Side-chain substitutions in a nanobody against a bacterial transposase

The target is a bacterial protein annotated as "transposase and inactivated derivative"; the sequence used here may be a single domain of it. The site combines a helical surface, neighbouring loops and a stretch near the C-terminus.

Target sequence: MIKYHKHIGIDIGKYNFVVGIEGIKDTKEYENTSSGIFEFINDNKDILANSLTVVETTGGYELELLYSLCERGYVVHRADARKVKNFIRSYGNSAKTDKLDAKALGLYGKERADKLEVFKPESKQNIQLFSVSTKTE

The binder is a nanobody of 117 residues, with three variable loops (CDR1, CDR2 and CDR3) on a supporting framework.

Starting sequence: DVQLVESGGGVVQPGGSLRLSCVASGYISGIISVGWYRQAPGKEREKVAHIFGNGFLNYADSAKGRFTISRDESKNTVYLQMNSLRPEDTAAYYCRAFNISRYASYWGQGTLVTVSS

A model of the two together, with the target as the first chain:
């Protein structure tokens, strides 16, 4: 089984995302824009290369970040919120927080690494906004 | 390497409609999303609507129910249909494309929308 040096959790919102990195107490917030994604990836190239990154599905707000990580060869799991919540409850975490946050997503990745699927991006034809000339022969 | 050209702005009365167009050219195969943003004088630029290649759409609360984002893949064009316009919608409107292969956003020069009687 693949073993990761670190586990990263990312809590994605409409305008920003919050990153929690294993072993680092404070989380860090980035804009959910190309510049914020660029800043996040550039700040963390080395740790991303050796980590499992867990990103919660938010119905589309995660997509630019998710695809950017995958395009650069980083290992990402796209997490189902219900499964993460169930994990946190069963893991014996203190009862005060059932809410998903970046630290909880990272812990989920750490404790479930052997069972989590690595996200495999769709083909570029399926995620591209515009038609490409190869289809017009 | 990616060029975006907005059009369709103008002056309309309250309650009117406009359709903005954003035509993309150049290295467009890496574009996976396009958004419309606006900036009124003295205010920060804000997201209005986004469309993704996988079909996902989102709208700012101020746009919901009045604005519709759509695309024509064959014309490399994204539209913003704006209905029931209000004076508060007066702004410069910008098209922004995210190119995943370039790891970059590209912006058009903007098109002005003025809603006044």
């Amino acid at each position: 089984m693949i073993k990761y040096h670190k586990h990263i959790g990312i809590d994605i919102g409409k305008y920003n995302f919050v990153v929690g990195i294993e072993g680092i107490k404070d989380t860090k917030e980035y804009e959910n824009t190309s510049s914020g994604i660029f800043e996040f990836i550039n700040d963390n190239k080395d740790i991303l290369a050796n980590s499992l990154t867990v990103v919660e599905t938010t119905g589309g707000y995660e997509l630019e970040l998710l695809y950017s990580l995958c395009e650069r060869g980083y290992v990402v799991h796209r997490a189902d919120a219900r499964k993460v919540k169930n994990f946190i409850r069963s893991y014996g975490n203190s009862a005060k927080t059932d809410k998903l946050d970046a630290k909880a997503l990272g812990l989920y990745g750490k404790e479930r690494a052997d069972k989590l699927e690595v996200f495999k991006p769709e083909s570029k034809q399926n995620i591209q906004l515009f038609s490409v000339s190869t289809k017009t022969e | 390497d990616v060029q975006l050209v907005e059009s369709g702005g103008g002056v309309v009365q309250p309650g009117g409609s406009l359709r903005l167009s954003c035509v993309a050219s150049g290295y467009i195969s890496g574009i996976i999303s396009v958004g419309w943003y606006r900036q009124a004088p003295g205010k920060e630029r804000e997201k209005v609507a986004h469309i993704f290649g996988n079909g996902f759409l989102n709208y700012a609360d101020s746009a919901k129910g009045r604005f519709t984002i759509s695309r024509d893949e064959s014309k490399n064009t994204v539209y913003l249909q704006m209905n029931s316009l209000r004076p508060e919608d007066t702004a410069a409107y910008y098209c922004r494309a995210f190119n995943i292969s370039r790891y970059a956003s590209y912006w058009g020069q903007g098109t002005l929308v003025t809603v006044s009687s």

Residues are numbered sequentially along each chain, not by an antibody convention. All structures, and all verdicts on binding, come from computation rather than measurement. Each trial makes one substitution in the incumbent, the best design so far.

Trial 1. Binder arginine 96, in CDR3, changes to lysine. The arginine forms a salt bridge with target Glu64. Relative to the incumbent, the substitution weakens the predicted association and is dropped. The variant has no reliably modelled binding position. Since lysine keeps the charge, the reach and hydrogen-bonding geometry of arginine probably matter too.

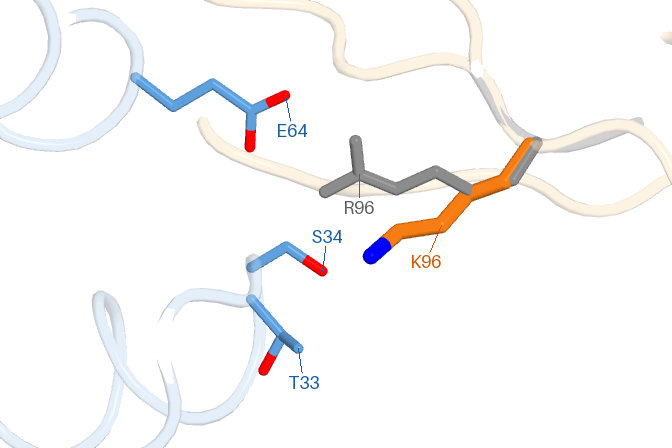
Arginine 96 to lysine, with the old side chain in gray, the new one in orange, and target Thr33, Ser34 and Glu64 in blue. Throughout, dashed lines are the polar contacts of just the one model drawn; the text counts only contacts that most of the models share.

Trial 2. Binder phenylalanine 98, in CDR3, changes to isoleucine. Its ring rests against target Ser34 and Glu64. Against the incumbent, predicted binding is far weaker, and phenylalanine stays. The new contacts are uncertain, but a smaller, branched side chain may be unable to cover the surface that the flat ring covers.

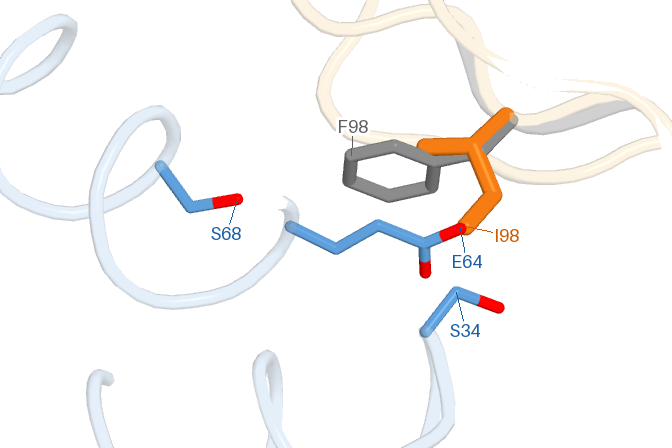
Phenylalanine 98 to isoleucine, beside target Ser34, Glu64 and Ser68.

Trial 3. Binder valine 34, in CDR1, changes to glutamate. The valine touches target Leu129. Under this substitution the interface is expected to weaken, so valine remains. No dependable model of the complex emerges. A likely cost is that of placing a carboxylate against leucine, which offers nothing to replace the water the charge would lose.

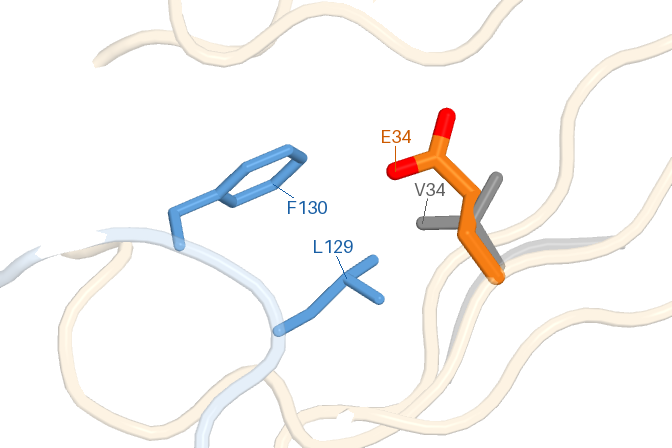
Valine 34 to glutamate, beside target Leu129 and Phe130.

Trial 4. Binder serine 105, in CDR3, changes to aspartate. The serine hydrogen-bonds to target Ser34. The prediction is a large gain in affinity, and the variant becomes the incumbent. Asp105 sits against that same target serine, with hydrogen bonds that now involve the backbones of both residues as well. Target Ser34 lies at the start of a helix, where exposed amide groups typically welcome a carboxylate, and this may explain the gain.

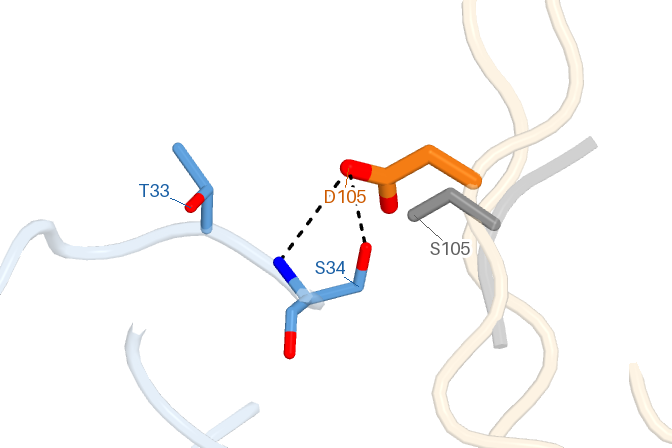
Serine 105 to aspartate, beside target Thr33 and Ser34.

Trial 5. Binder asparagine 58, in CDR2, changes to threonine. The asparagine lies against target Tyr61. Relative to the incumbent, the modelled association is essentially unaltered, and asparagine is kept. Thr58 gives up the tyrosine contact and only grazes target Gly59 and Gly60, which suggests that the original contact contributes little.

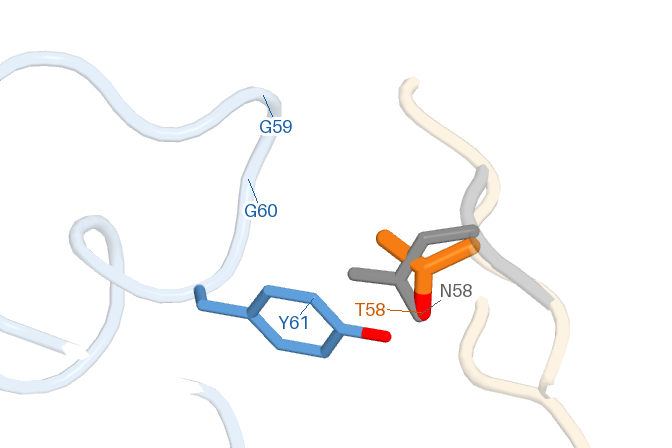
Asparagine 58 to threonine, beside target Gly59, Gly60 and Tyr61.

Trial 6. Binder isoleucine 51, in CDR2, changes to lysine. The isoleucine packs against target Leu129. Compared with the incumbent, computed binding is far weaker, and the variant is discarded. Lys51 makes only marginal contact with the leucine, and binder Glu73 loses its hydrogen bond to target Ser131. As in trial 3, a charge seems poorly suited to the nonpolar surroundings of Leu129.

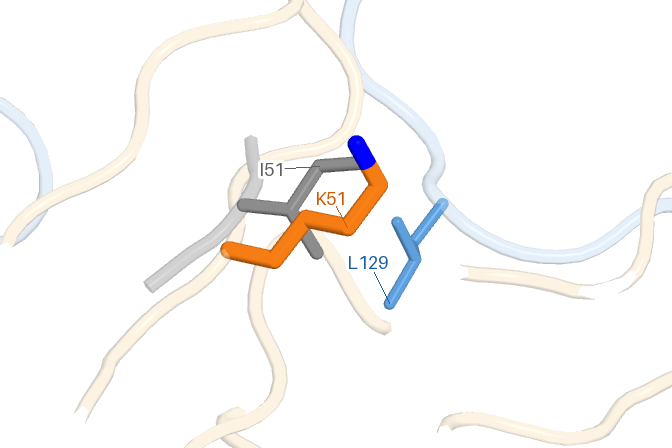
Isoleucine 51 to lysine, beside target Leu129.

Trial 7. Binder phenylalanine 52, in CDR2, changes to lysine. The ring lies on target Leu63 and Glu64. With lysine, the interface is predicted to become much weaker, and the incumbent stands. The variant cannot be placed on the target with confidence. Although lysine could in principle pair with Glu64, that possibility apparently does not make up for the lost aromatic packing.

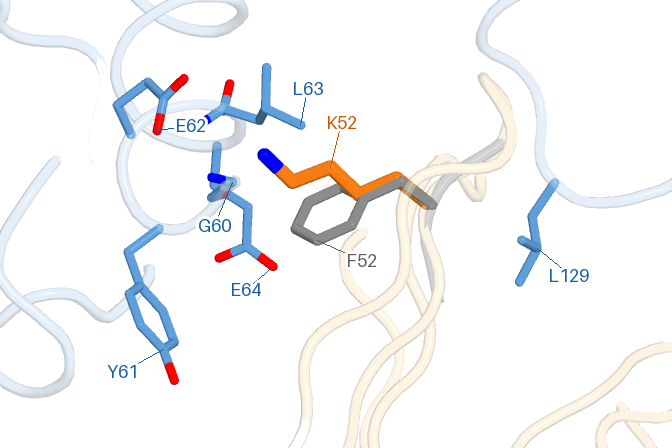
Phenylalanine 52 to lysine, with target residues including Leu63, Glu64 and Leu129.

Trial 8. Binder phenylalanine 98 changes to isoleucine again, now in the presence of Asp105. Here the ring touches target Ile37 as well as Ser34 and Glu64. The expected result is a large loss of affinity, and phenylalanine is retained. Once more there is no trustworthy bound structure. The improvement at binder position 105 does not appear to make the ring dispensable.

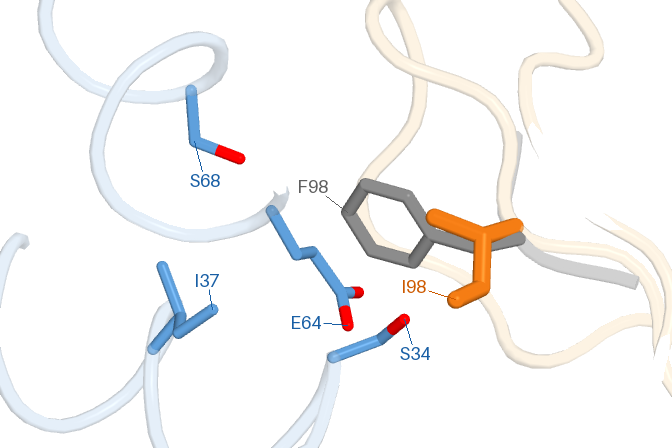
Phenylalanine 98 to isoleucine, beside target Ser34, Ile37, Glu64 and Ser68.

Trial 9. Binder serine 33, in CDR1, changes to arginine. The serine hydrogen-bonds to target Glu64. Relative to the incumbent, the substitution greatly weakens the predicted association and is rejected. The binding geometry is unresolved. Binder Arg96 and Phe98 already sit against Glu64, so another arginine may crowd them and bring like charges together.

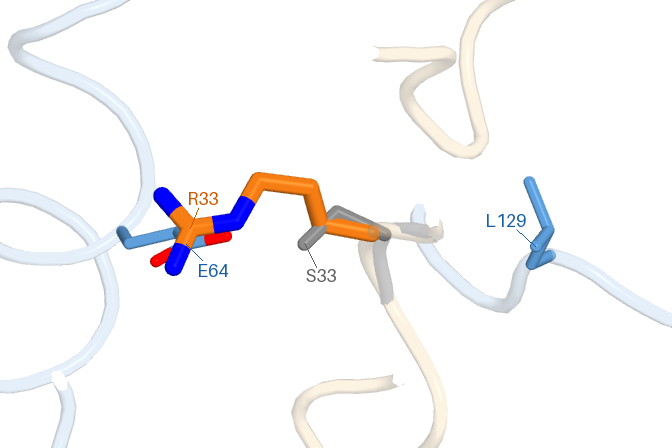
Serine 33 to arginine, beside target Glu64 and Leu129.

Trial 10. Binder serine 29, in CDR1, changes to glutamate. The serine's backbone hydrogen-bonds to target Gln128. Variant and incumbent are about equivalent in predicted binding, so serine stays. Glu29 preserves the bond and reaches target Val132, while binder Phe52 loses contact with target Glu64. The position is probably tolerant because its bond does not use the side chain.

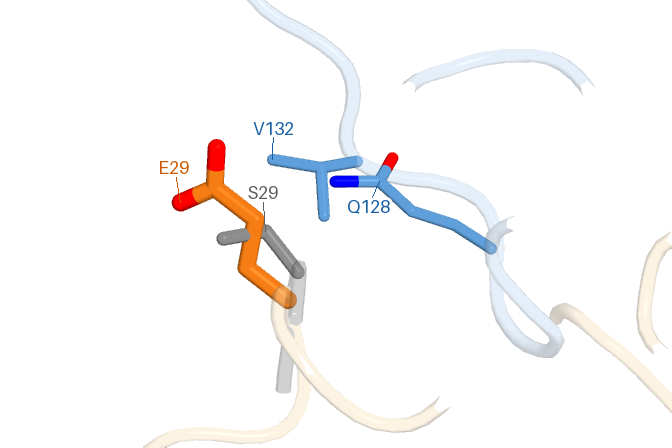
Serine 29 to glutamate, beside target Gln128 and Val132.

Trial 11. Binder asparagine 58, which touches target Tyr61, changes to aspartate. Under this substitution the modelled interface becomes weaker, and the incumbent is unchanged. Asp58 keeps the tyrosine contact and adds a hydrogen bond to it, but binder framework residue Lys47 loses its packing against target Lys14 and its backbone hydrogen bond to target Tyr15. Since neutral threonine is tolerated, the new charge may be what disturbs these contacts. An added hydrogen bond must be weighed against losses elsewhere.

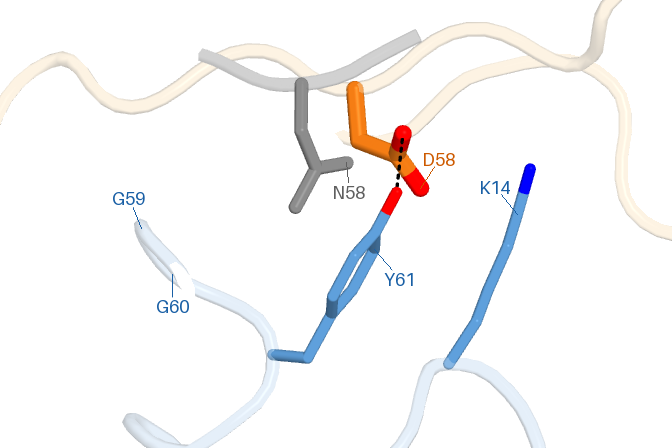
Asparagine 58 to aspartate, beside target Lys14, Gly59, Gly60 and Tyr61.

Trial 12. Binder tyrosine 59, in CDR2, changes to glutamate. The tyrosine has no persistent contact with the target. The calculation points to a large loss of affinity, and the substitution is dropped. Glu59 has no persistent contact either, so the contacts do not explain the result. The tyrosine may help maintain the nanobody's own structure.

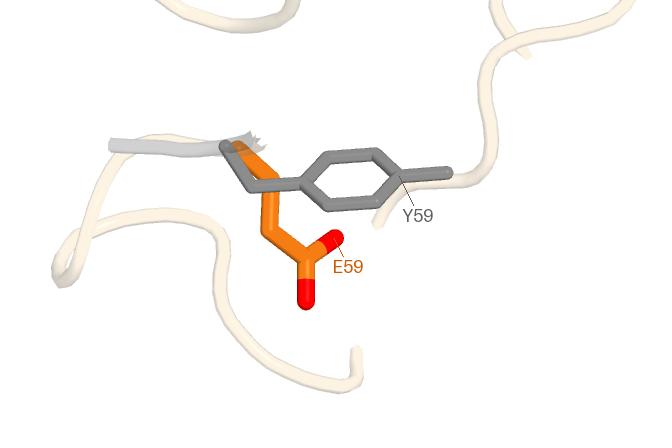
Tyrosine 59 to glutamate, with no target residue near enough to be drawn.

Trial 13. Binder asparagine 58, still lying against target Tyr61, changes to serine. Relative to the incumbent, the predicted association hardly changes, and asparagine remains. Ser58 just brushes target Gly59, while binder Asn54 gains a backbone-to-backbone hydrogen bond with target Asn126. Taken together, the substitutions at position 58 suggest that neutrality matters more than exact shape.

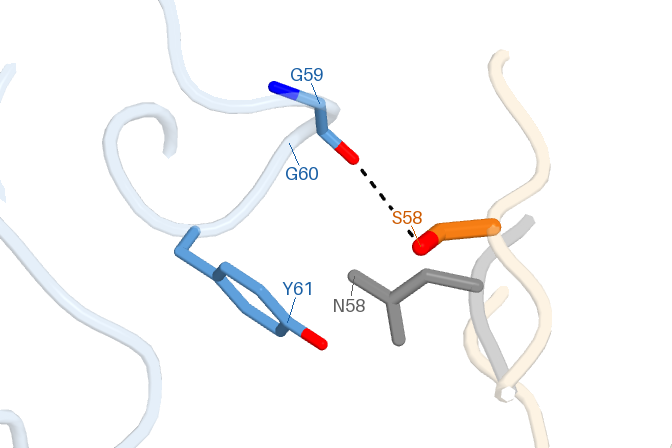
Asparagine 58 to serine, beside target Gly59, Gly60 and Tyr61.

Trial 14. Binder isoleucine 28, in CDR1, changes to arginine. The isoleucine rests on target Phe130. Against the incumbent, predicted binding is stronger, and the substitution is carried forward. Arg28 still touches Phe130 and adds a salt bridge with target Glu137. The backbone hydrogen bond to target Gln128 passes from binder Ser29 to Gly30. Binder Lys47 and Asn54 gain contacts with target Tyr61 and Glu122, respectively, while binder Glu73 loses its bond to target Ser131. Arginine plausibly helps by preserving the packing while offering a charged tip, though the other shifts may contribute.

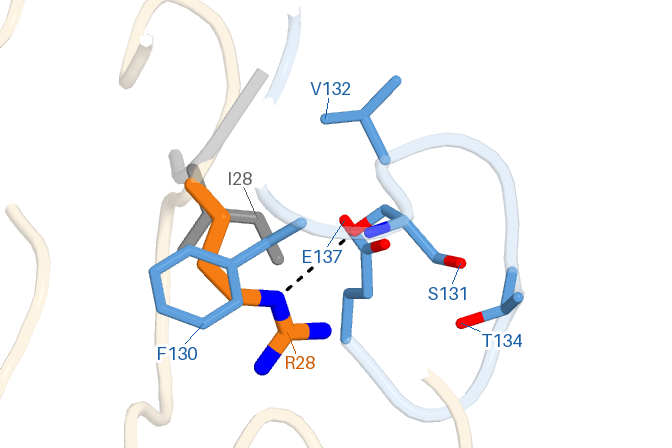
Isoleucine 28 to arginine, with target residues including Phe130, Ser131 and Glu137.

Trial 15. Binder tyrosine 103, in CDR3, changes to leucine. The tyrosine packs against target Ile37, Phe38, Ile41 and Arg72, and hydrogen-bonds to that arginine and, through its backbone, to target Ser34. With leucine, the interface is expected to become stronger, and the variant becomes the incumbent. Leu103 retains only the packing with Ile37, Phe38 and Arg72. Binder Ser101 gains a backbone hydrogen bond to target Arg72, and binder Asn54 no longer packs against target Glu122. The shorter list of contacts does not itself explain the gain; leucine may fit this largely nonpolar patch more easily and let the loop settle.

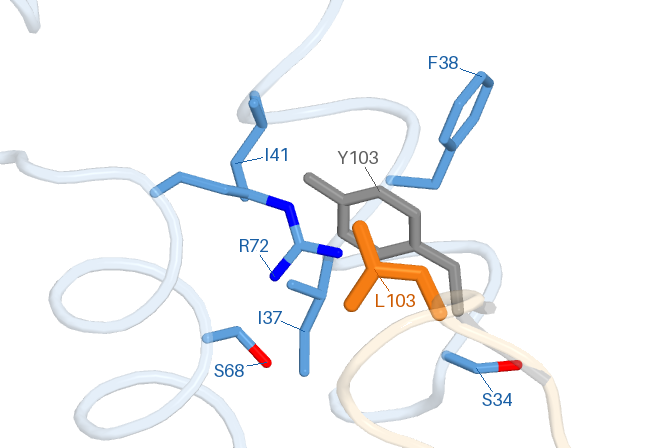
Tyrosine 103 to leucine, with target residues including Ile37, Phe38, Ile41 and Arg72.

The best design overall combines serine 105 to aspartate, isoleucine 28 to arginine and tyrosine 103 to leucine. It is predicted to bind far better than the starting design, and its interface is modelled with confidence.

Final sequence: DVQLVESGGGVVQPGGSLRLSCVASGYRSGIISVGWYRQAPGKEREKVAHIFGNGFLNYADSAKGRFTISRDESKNTVYLQMNSLRPEDTAAYYCRAFNISRLADYWGQGTLVTVSS

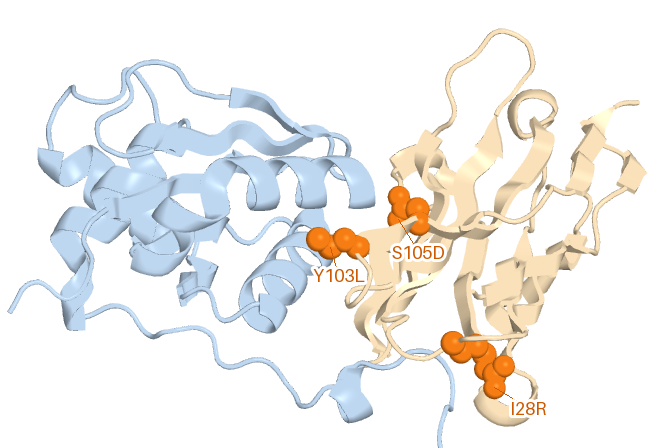
The whole final complex, with the target in pale blue, the binder in pale orange and the substituted side chains as orange spheres.

Against this target, the predictions favor a binder that surrounds target Glu64 with arginine at position 96, a small hydrogen-bonding residue at 33 and aromatic rings at 52 and 98. Along the helix beginning at target Ser34, they favor binder aspartate at 105 and leucine at 103. Around target Leu129 and Phe130, they favor nonpolar side chains at binder positions 34 and 51, and arginine at 28, although its salt bridge to target Glu137 does not persist in the final model.

Binder position 29 appears to tolerate glutamate, and 58 accepts small, neutral polar residues. The predictions argue against charges facing target Leu129, lysine at binder position 96, arginine at 33 and aspartate at 58. They also favor keeping the binder's rings at 52, 98 and 59, even though the last makes no lasting contact with the target.